User: Which surface of the target does this nanobody cover? The target is a bacterial Ada DNA repair metal-binding domain-containing protein.

Target sequence: MSKAWRLVGADGNSYDSDRPGALGGHRRSRIYGRLDCRAALQAIARGGYVKNRVFFLNQTDARAAGYRPCAVCLPQDYARWKMQQDQAAASR

Starting nanobody: QLQLVESGGGLVQAGGSMRLSCAASGSIDINNIGWHRQAPGKQRELVAAILGGWTYYDDSVKGRFTISRDNTKNTVYLQMNSLKVEDTAVYYCARFVIFRAEFDYWGQGTQVTVSS

Co-folded model of the target and the binder:
């Protein structure tokens, strides 16, 4: 079937895609990262993370859906995100 | 035909050692492979895995079991030391599909029986 992958879109809603996700996320923590992130894979192996695992086509969708980058596997993206958050807070 | 085949099981006394093999048919890569076990009356559980270059061990086997990979033989091993009666189970290997967070290519399994 051409739409074999369930992804989360920019609006935070699930949809069926003809392409696999490039990034993974955790529904409760709102953190996204690499599919092969060590922390995420270890949590999946323990069985407690699987029901909260989501997938995104790209960073744009993950960020629009309200997820922030993982500090471990996306450290440069996290640093930029954190700087933007700190600057926004300082300007208020 | 794509398949993972387990071997190396048998009967062993408690405290003993055993090595299981998981041979992958040629096109199955072995970068993400897990060893699972199912004891009588219990659900299948993951006991050790190679995942994205990392290794995972369940707390019940940590320090006693070692997972390793031989790319020249396209085979993943589970070395089991200090075996206990509660390690008795059918052992299965399966490939982890990162894009879905699921295991596939389950084999028929290999029986490990630990006697006291």

Advisor: It covers a helical face carrying Arg38, Leu41, Ile44 and Ala45, the loop residues Pro20, Leu35 and Asp36, and Trp5 on a strand. The nanobody's CDR2 lies against the helix, while its CDR3 reaches from the helix across the loops to the strand. Numbering is sequential along each chain. All structures and outcomes here are computed predictions, with no binding measurements behind them.

User: Does mutating the binder's Arg100 to His improve binding, or is it a liability?

Advisor: It's a predicted liability. Arg100 in CDR3 rests against the target's Trp5, and with histidine the binder cannot be placed reliably. The shorter side chain may lack the reach to lie along the tryptophan ring, so arginine stays.

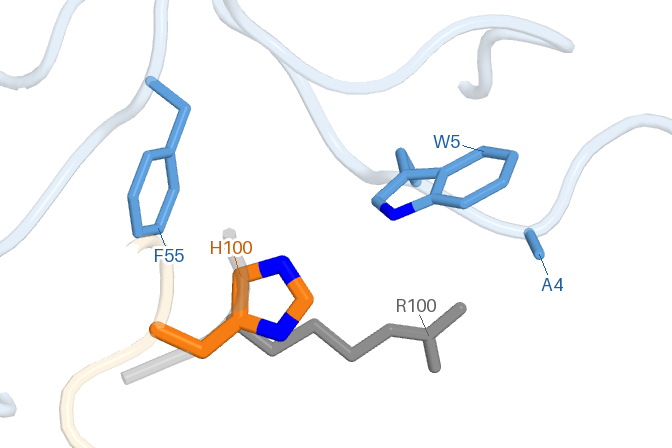
Arg100 to His, overlaid on the earlier pose, with the old side chain in gray, the new one in orange and target residues Ala4, Trp5 and Phe55 in blue. Dashes in these pictures mark polar contacts in a single prediction; the text follows the consensus of the predictions, so the two can differ.

User: How does binding shift, if at all, with Trp54 to Gln?

Advisor: Predicted binding shifts upward. Both side chains at this CDR2 position touch the target's Arg38, and the binder's Leu51 gains a contact with target Ala45. A smaller, polar amide may be an easier neighbor for the charged arginine. This mutant becomes the best design so far.

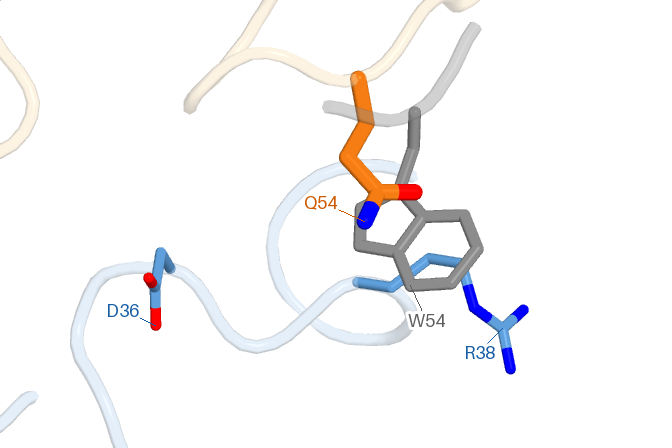
Trp54 to Gln, beside target Asp36 and Arg38.

User: I only want mutants that improve binding. Does Phe99 to Leu qualify?

Advisor: It doesn't; predicted binding falls sharply. Phe99 in CDR3 sits against the target's Pro20 and Leu35, whereas the mutant has no dependable binding position. A branched side chain may fit these loops less well than a flat ring.

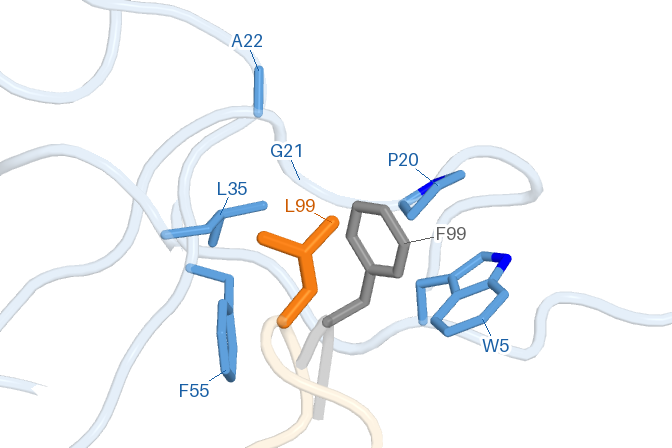
Phe99 to Leu, overlaid on the earlier pose near target Trp5, Pro20 and Leu35.

User: Is Phe99 to His an improvement or a liability?

Advisor: It's a predicted improvement. Histidine keeps the contacts with target Pro20 and Leu35, so these alone don't explain the gain. A smaller, more polar ring may suit the site. His99 joins Gln54 in the best design so far.

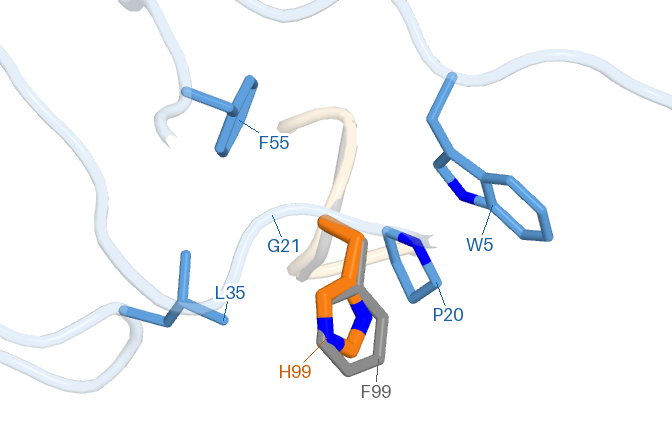
Phe99 to His, near target Trp5, Pro20 and Leu35.

User: Which way does binding move, if at all, with Leu51 to Tyr?

Advisor: It moves far downward in the prediction. Leu51 in CDR2 meets Leu41 and Ala45 on the target helix, and tyrosine leaves the complex uncertain. Its large ring probably fits poorly in that nonpolar space.

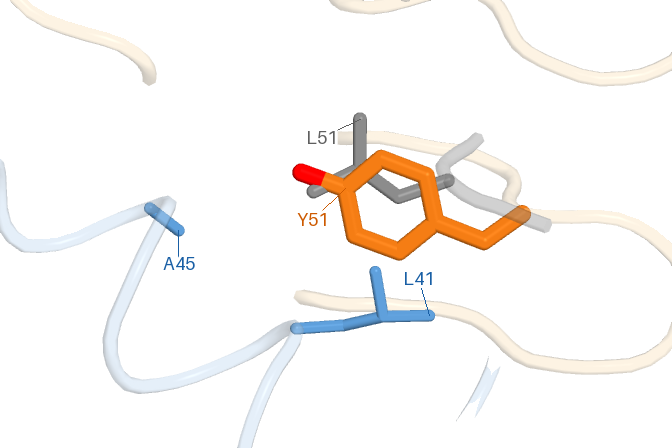
Leu51 to Tyr, with target Leu41 and Ala45.

User: Does Arg100 to Tyr make the cut as a stronger binder?

Advisor: No; modelled binding drops steeply. In the best design so far, Arg100 both touches target Trp5 and hydrogen-bonds to the backbone of target Ala4. No reliable arrangement emerges with tyrosine, perhaps because a rigid ring cannot follow arginine's flexible path.

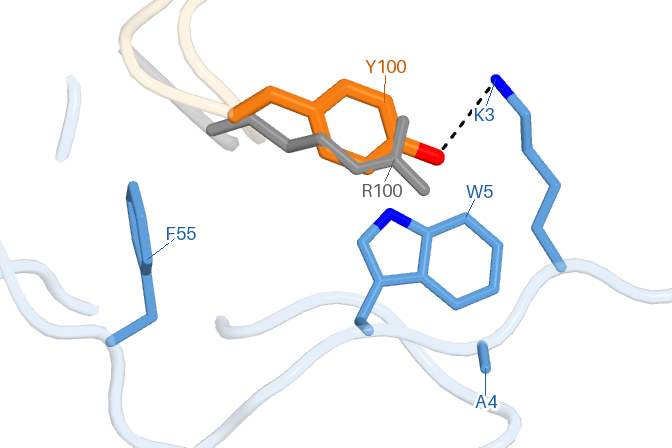
Arg100 to Tyr, with target Lys3, Ala4, Trp5 and Phe55.

User: Does Phe96 to Trp help binding or hurt it?

Advisor: It is predicted to hurt badly. Phe96 in CDR3 leans on the target's Leu41 and Ile44, and the mutant's placement is uncertain. The double ring may be too bulky for this hydrophobic patch.

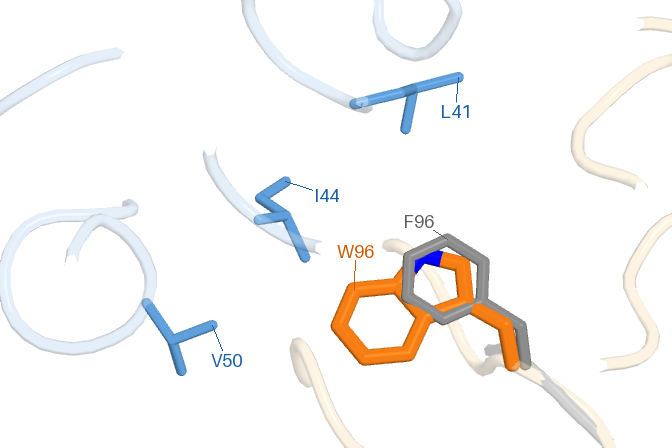
Phe96 to Trp, overlaid on the earlier pose near target Leu41, Ile44 and Val50.

User: How does binding respond to Phe96 to Tyr?

Advisor: Computed binding shifts strongly downward. Tyrosine adds only a hydroxyl to the ring facing target Leu41 and Ile44, yet the prediction no longer settles on an interface. Burying a polar group without a partner is costly, which could be the reason. Phe96 stays.

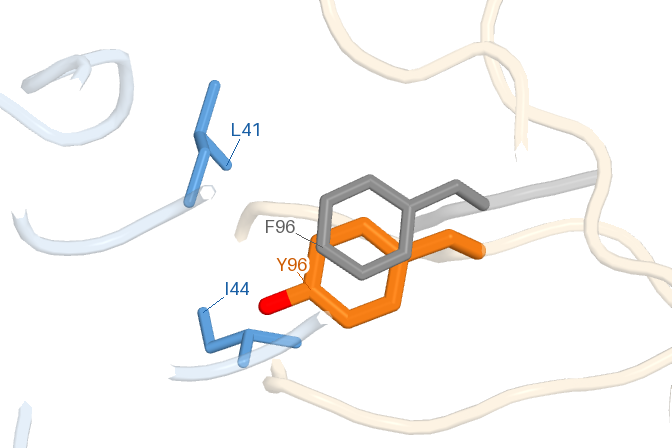
Phe96 to Tyr, with target Leu41 and Ile44.

User: If I can only afford improvements, does Ile98 to Met qualify?

Advisor: It doesn't; predicted binding is about flat. Either CDR3 side chain touches the target's Leu35, Asp36 and Leu41, suggesting some freedom in hydrophobic shape. The mutant also loses a hydrogen bond from the binder's Gln54 to target Arg38, with no evident net cost. Ile98 is kept.

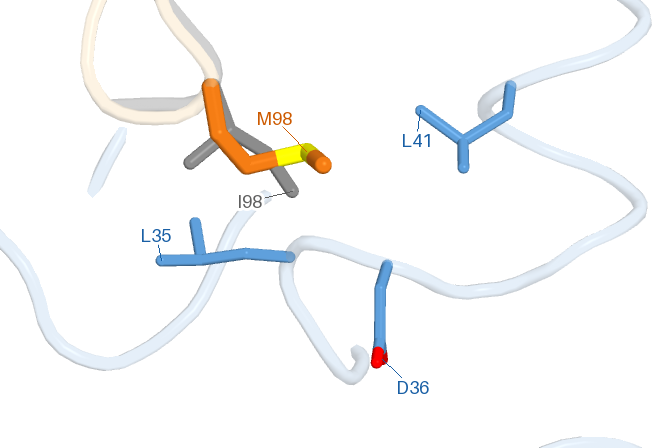
Ile98 to Met, with target Leu35, Asp36 and Leu41.

User: Does Tyr56 to Phe strengthen binding or weaken it?

Advisor: It strengthens predicted binding greatly. Tyr56 in CDR2 touches target Ala45, while phenylalanine lies against Arg38, Leu41 and Gln42 on the same helix. Target Arg38 also gains a hydrogen bond to the backbone of the binder's Thr55 and loses the one to Gln54. Removing the hydroxyl seems to let the ring settle more snugly. Phe56 is carried forward with Gln54 and His99.

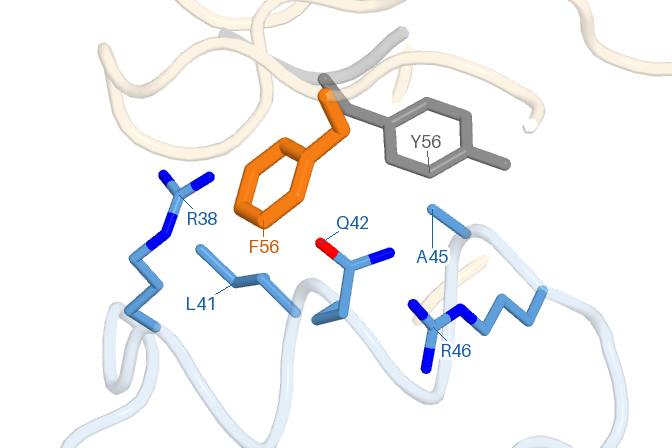
Tyr56 to Phe, with target Arg38, Leu41, Gln42, Ala45 and Arg46.

User: Is there any shift in binding with Leu51 to Thr?

Advisor: There is a large predicted fall. Leu51 now contacts target Leu41, and the threonine mutant cannot be positioned with confidence. A shorter, polar side chain probably covers that leucine poorly.

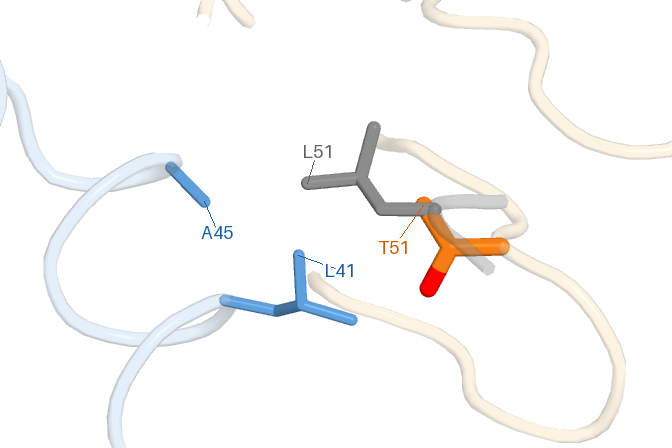
Leu51 to Thr, overlaid on the earlier pose near target Leu41 and Ala45.

User: Does His99 to Leu earn a place by improving binding?

Advisor: No; expected binding goes down. Leucine keeps the contact with target Pro20 but trades Leu35 for Trp5. It has now fared worse than both phenylalanine and histidine, which suggests its shape is a poor match here.

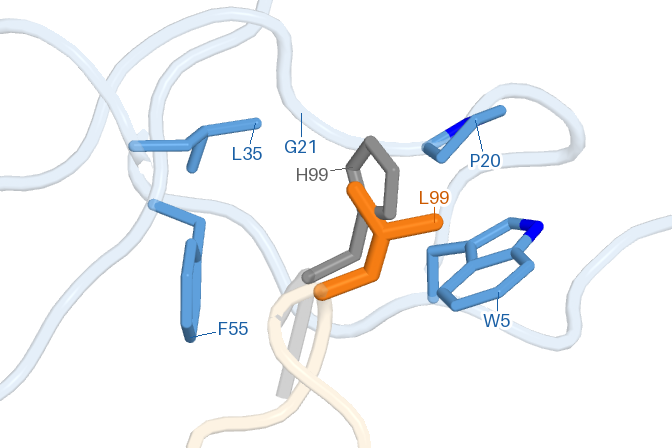
His99 to Leu, near target Trp5, Pro20 and Leu35.

User: Is Leu51 to Ile an asset or a liability?

Advisor: It's a severe liability in the prediction. Both isomers touch target Leu41, so the contacts don't account for the loss. Isoleucine branches closer to the backbone, and together with the tyrosine and threonine mutants this hints at a strict shape requirement.

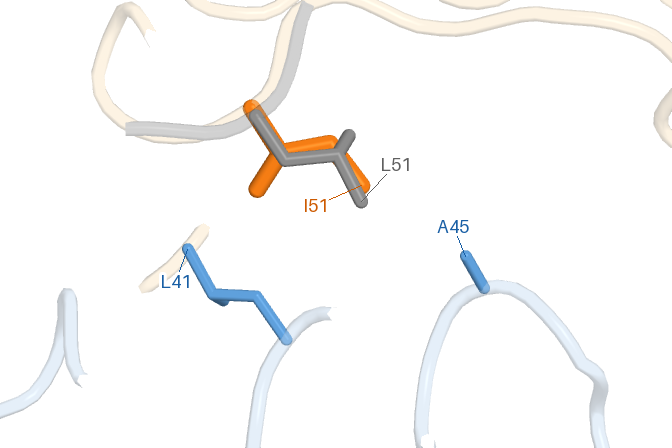
Leu51 to Ile, with target Leu41 and Ala45.

User: What happens to binding with His99 to Trp?

Advisor: Modelled binding shifts downward. Tryptophan reaches target Pro20 and Leu35 just as histidine does, leaving the cause unclear, though its extra bulk may be awkward between the loops.

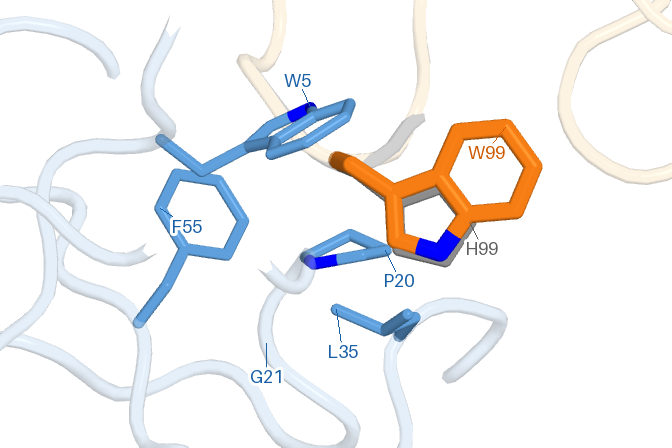
His99 to Trp, near target Trp5, Pro20 and Leu35.

User: With Phe56 in the binder, does Arg100 to Tyr qualify as an improvement?

Advisor: It doesn't; predicted binding again drops steeply. Arginine still engages target Trp5 and the Ala4 backbone, while tyrosine gives no trustworthy complex. The gain at the helix apparently cannot offset this change at the strand.

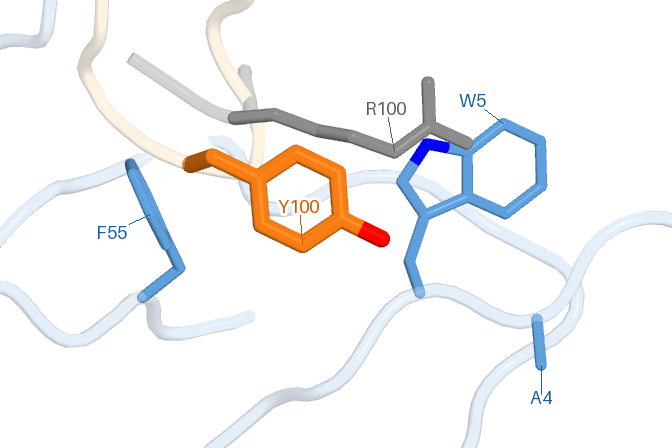
Arg100 to Tyr, with target Ala4, Trp5 and Phe55.

User: Does Arg100 to Gln improve binding or set it back?

Advisor: It sets predicted binding back. Glutamine preserves both the hydrogen bond to the target's Ala4 backbone and the contact with Trp5. The difference may lie in arginine's length or its positive charge, which can interact favorably with an aromatic ring.

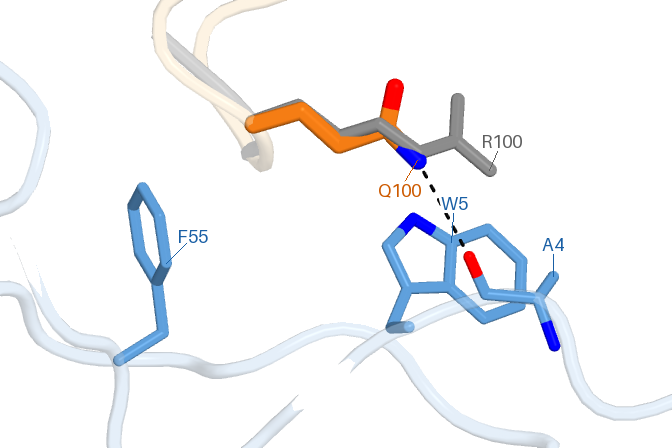
Arg100 to Gln, with target Ala4, Trp5 and Phe55.

User: How does binding shift, if at all, with His99 to Thr?

Advisor: It doesn't shift appreciably in the prediction. Threonine keeps the contact with target Pro20 and gives up Leu35, so neither a ring nor the Leu35 contact appears essential. Modest size and polarity may matter more. His99 stays.

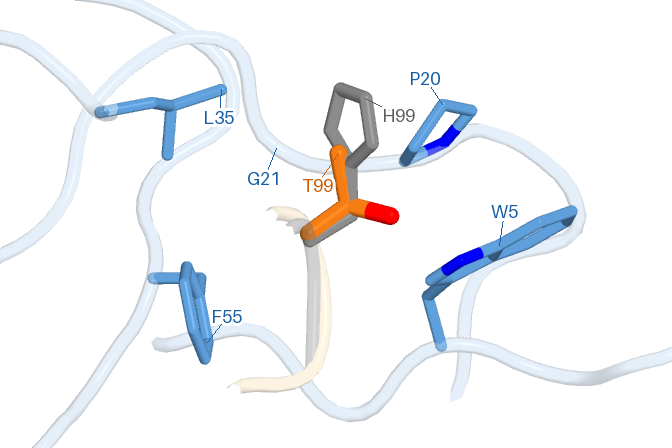
His99 to Thr, near target Trp5, Pro20 and Leu35.

User: Which design comes out best overall?

Advisor: The one combining Trp54 to Gln, Tyr56 to Phe and Phe99 to His. It is predicted to bind far better than the starting nanobody, with a confidently modelled interface.

Its sequence: QLQLVESGGGLVQAGGSMRLSCAASGSIDINNIGWHRQAPGKQRELVAAILGGQTFYDDSVKGRFTISRDNTKNTVYLQMNSLKVEDTAVYYCARFVIHRAEFDYWGQGTQVTVSS

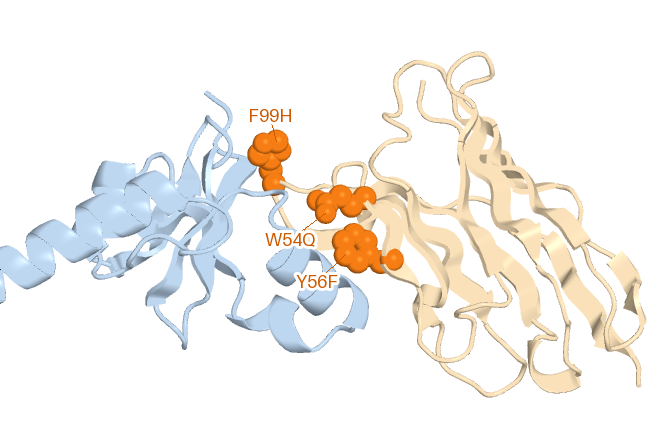
The whole final complex, with the target in pale blue, the binder in pale orange and the side chains changed from the start as orange spheres.

User: What does this target want from a binder?

Advisor: Along the target helix, the predictions favor closely fitted nonpolar side chains: the binder's Leu51 against Leu41, Phe96 against Ile44, and Phe56 across Arg38, Leu41 and Gln42. The binder's Leu46 and Ala101 also touch this helix, but no mutant tests them. Nearby, polar Gln54 is preferred to tryptophan, and in the final design it hydrogen-bonds to the backbone of target Asp36, while the binder's Thr55 backbone bonds to target Arg38.

Over the target loops, the predictions favor isoleucine or methionine at binder position 98 and a compact polar residue, histidine or threonine, at 99. At the strand, they favor Arg100 reaching target Trp5 and the Ala4 backbone.

They argue against tyrosine at binder positions 56 and 96, tryptophan at 54, 96 and 99, leucine at 99, and every replacement tried for Leu51 or Arg100.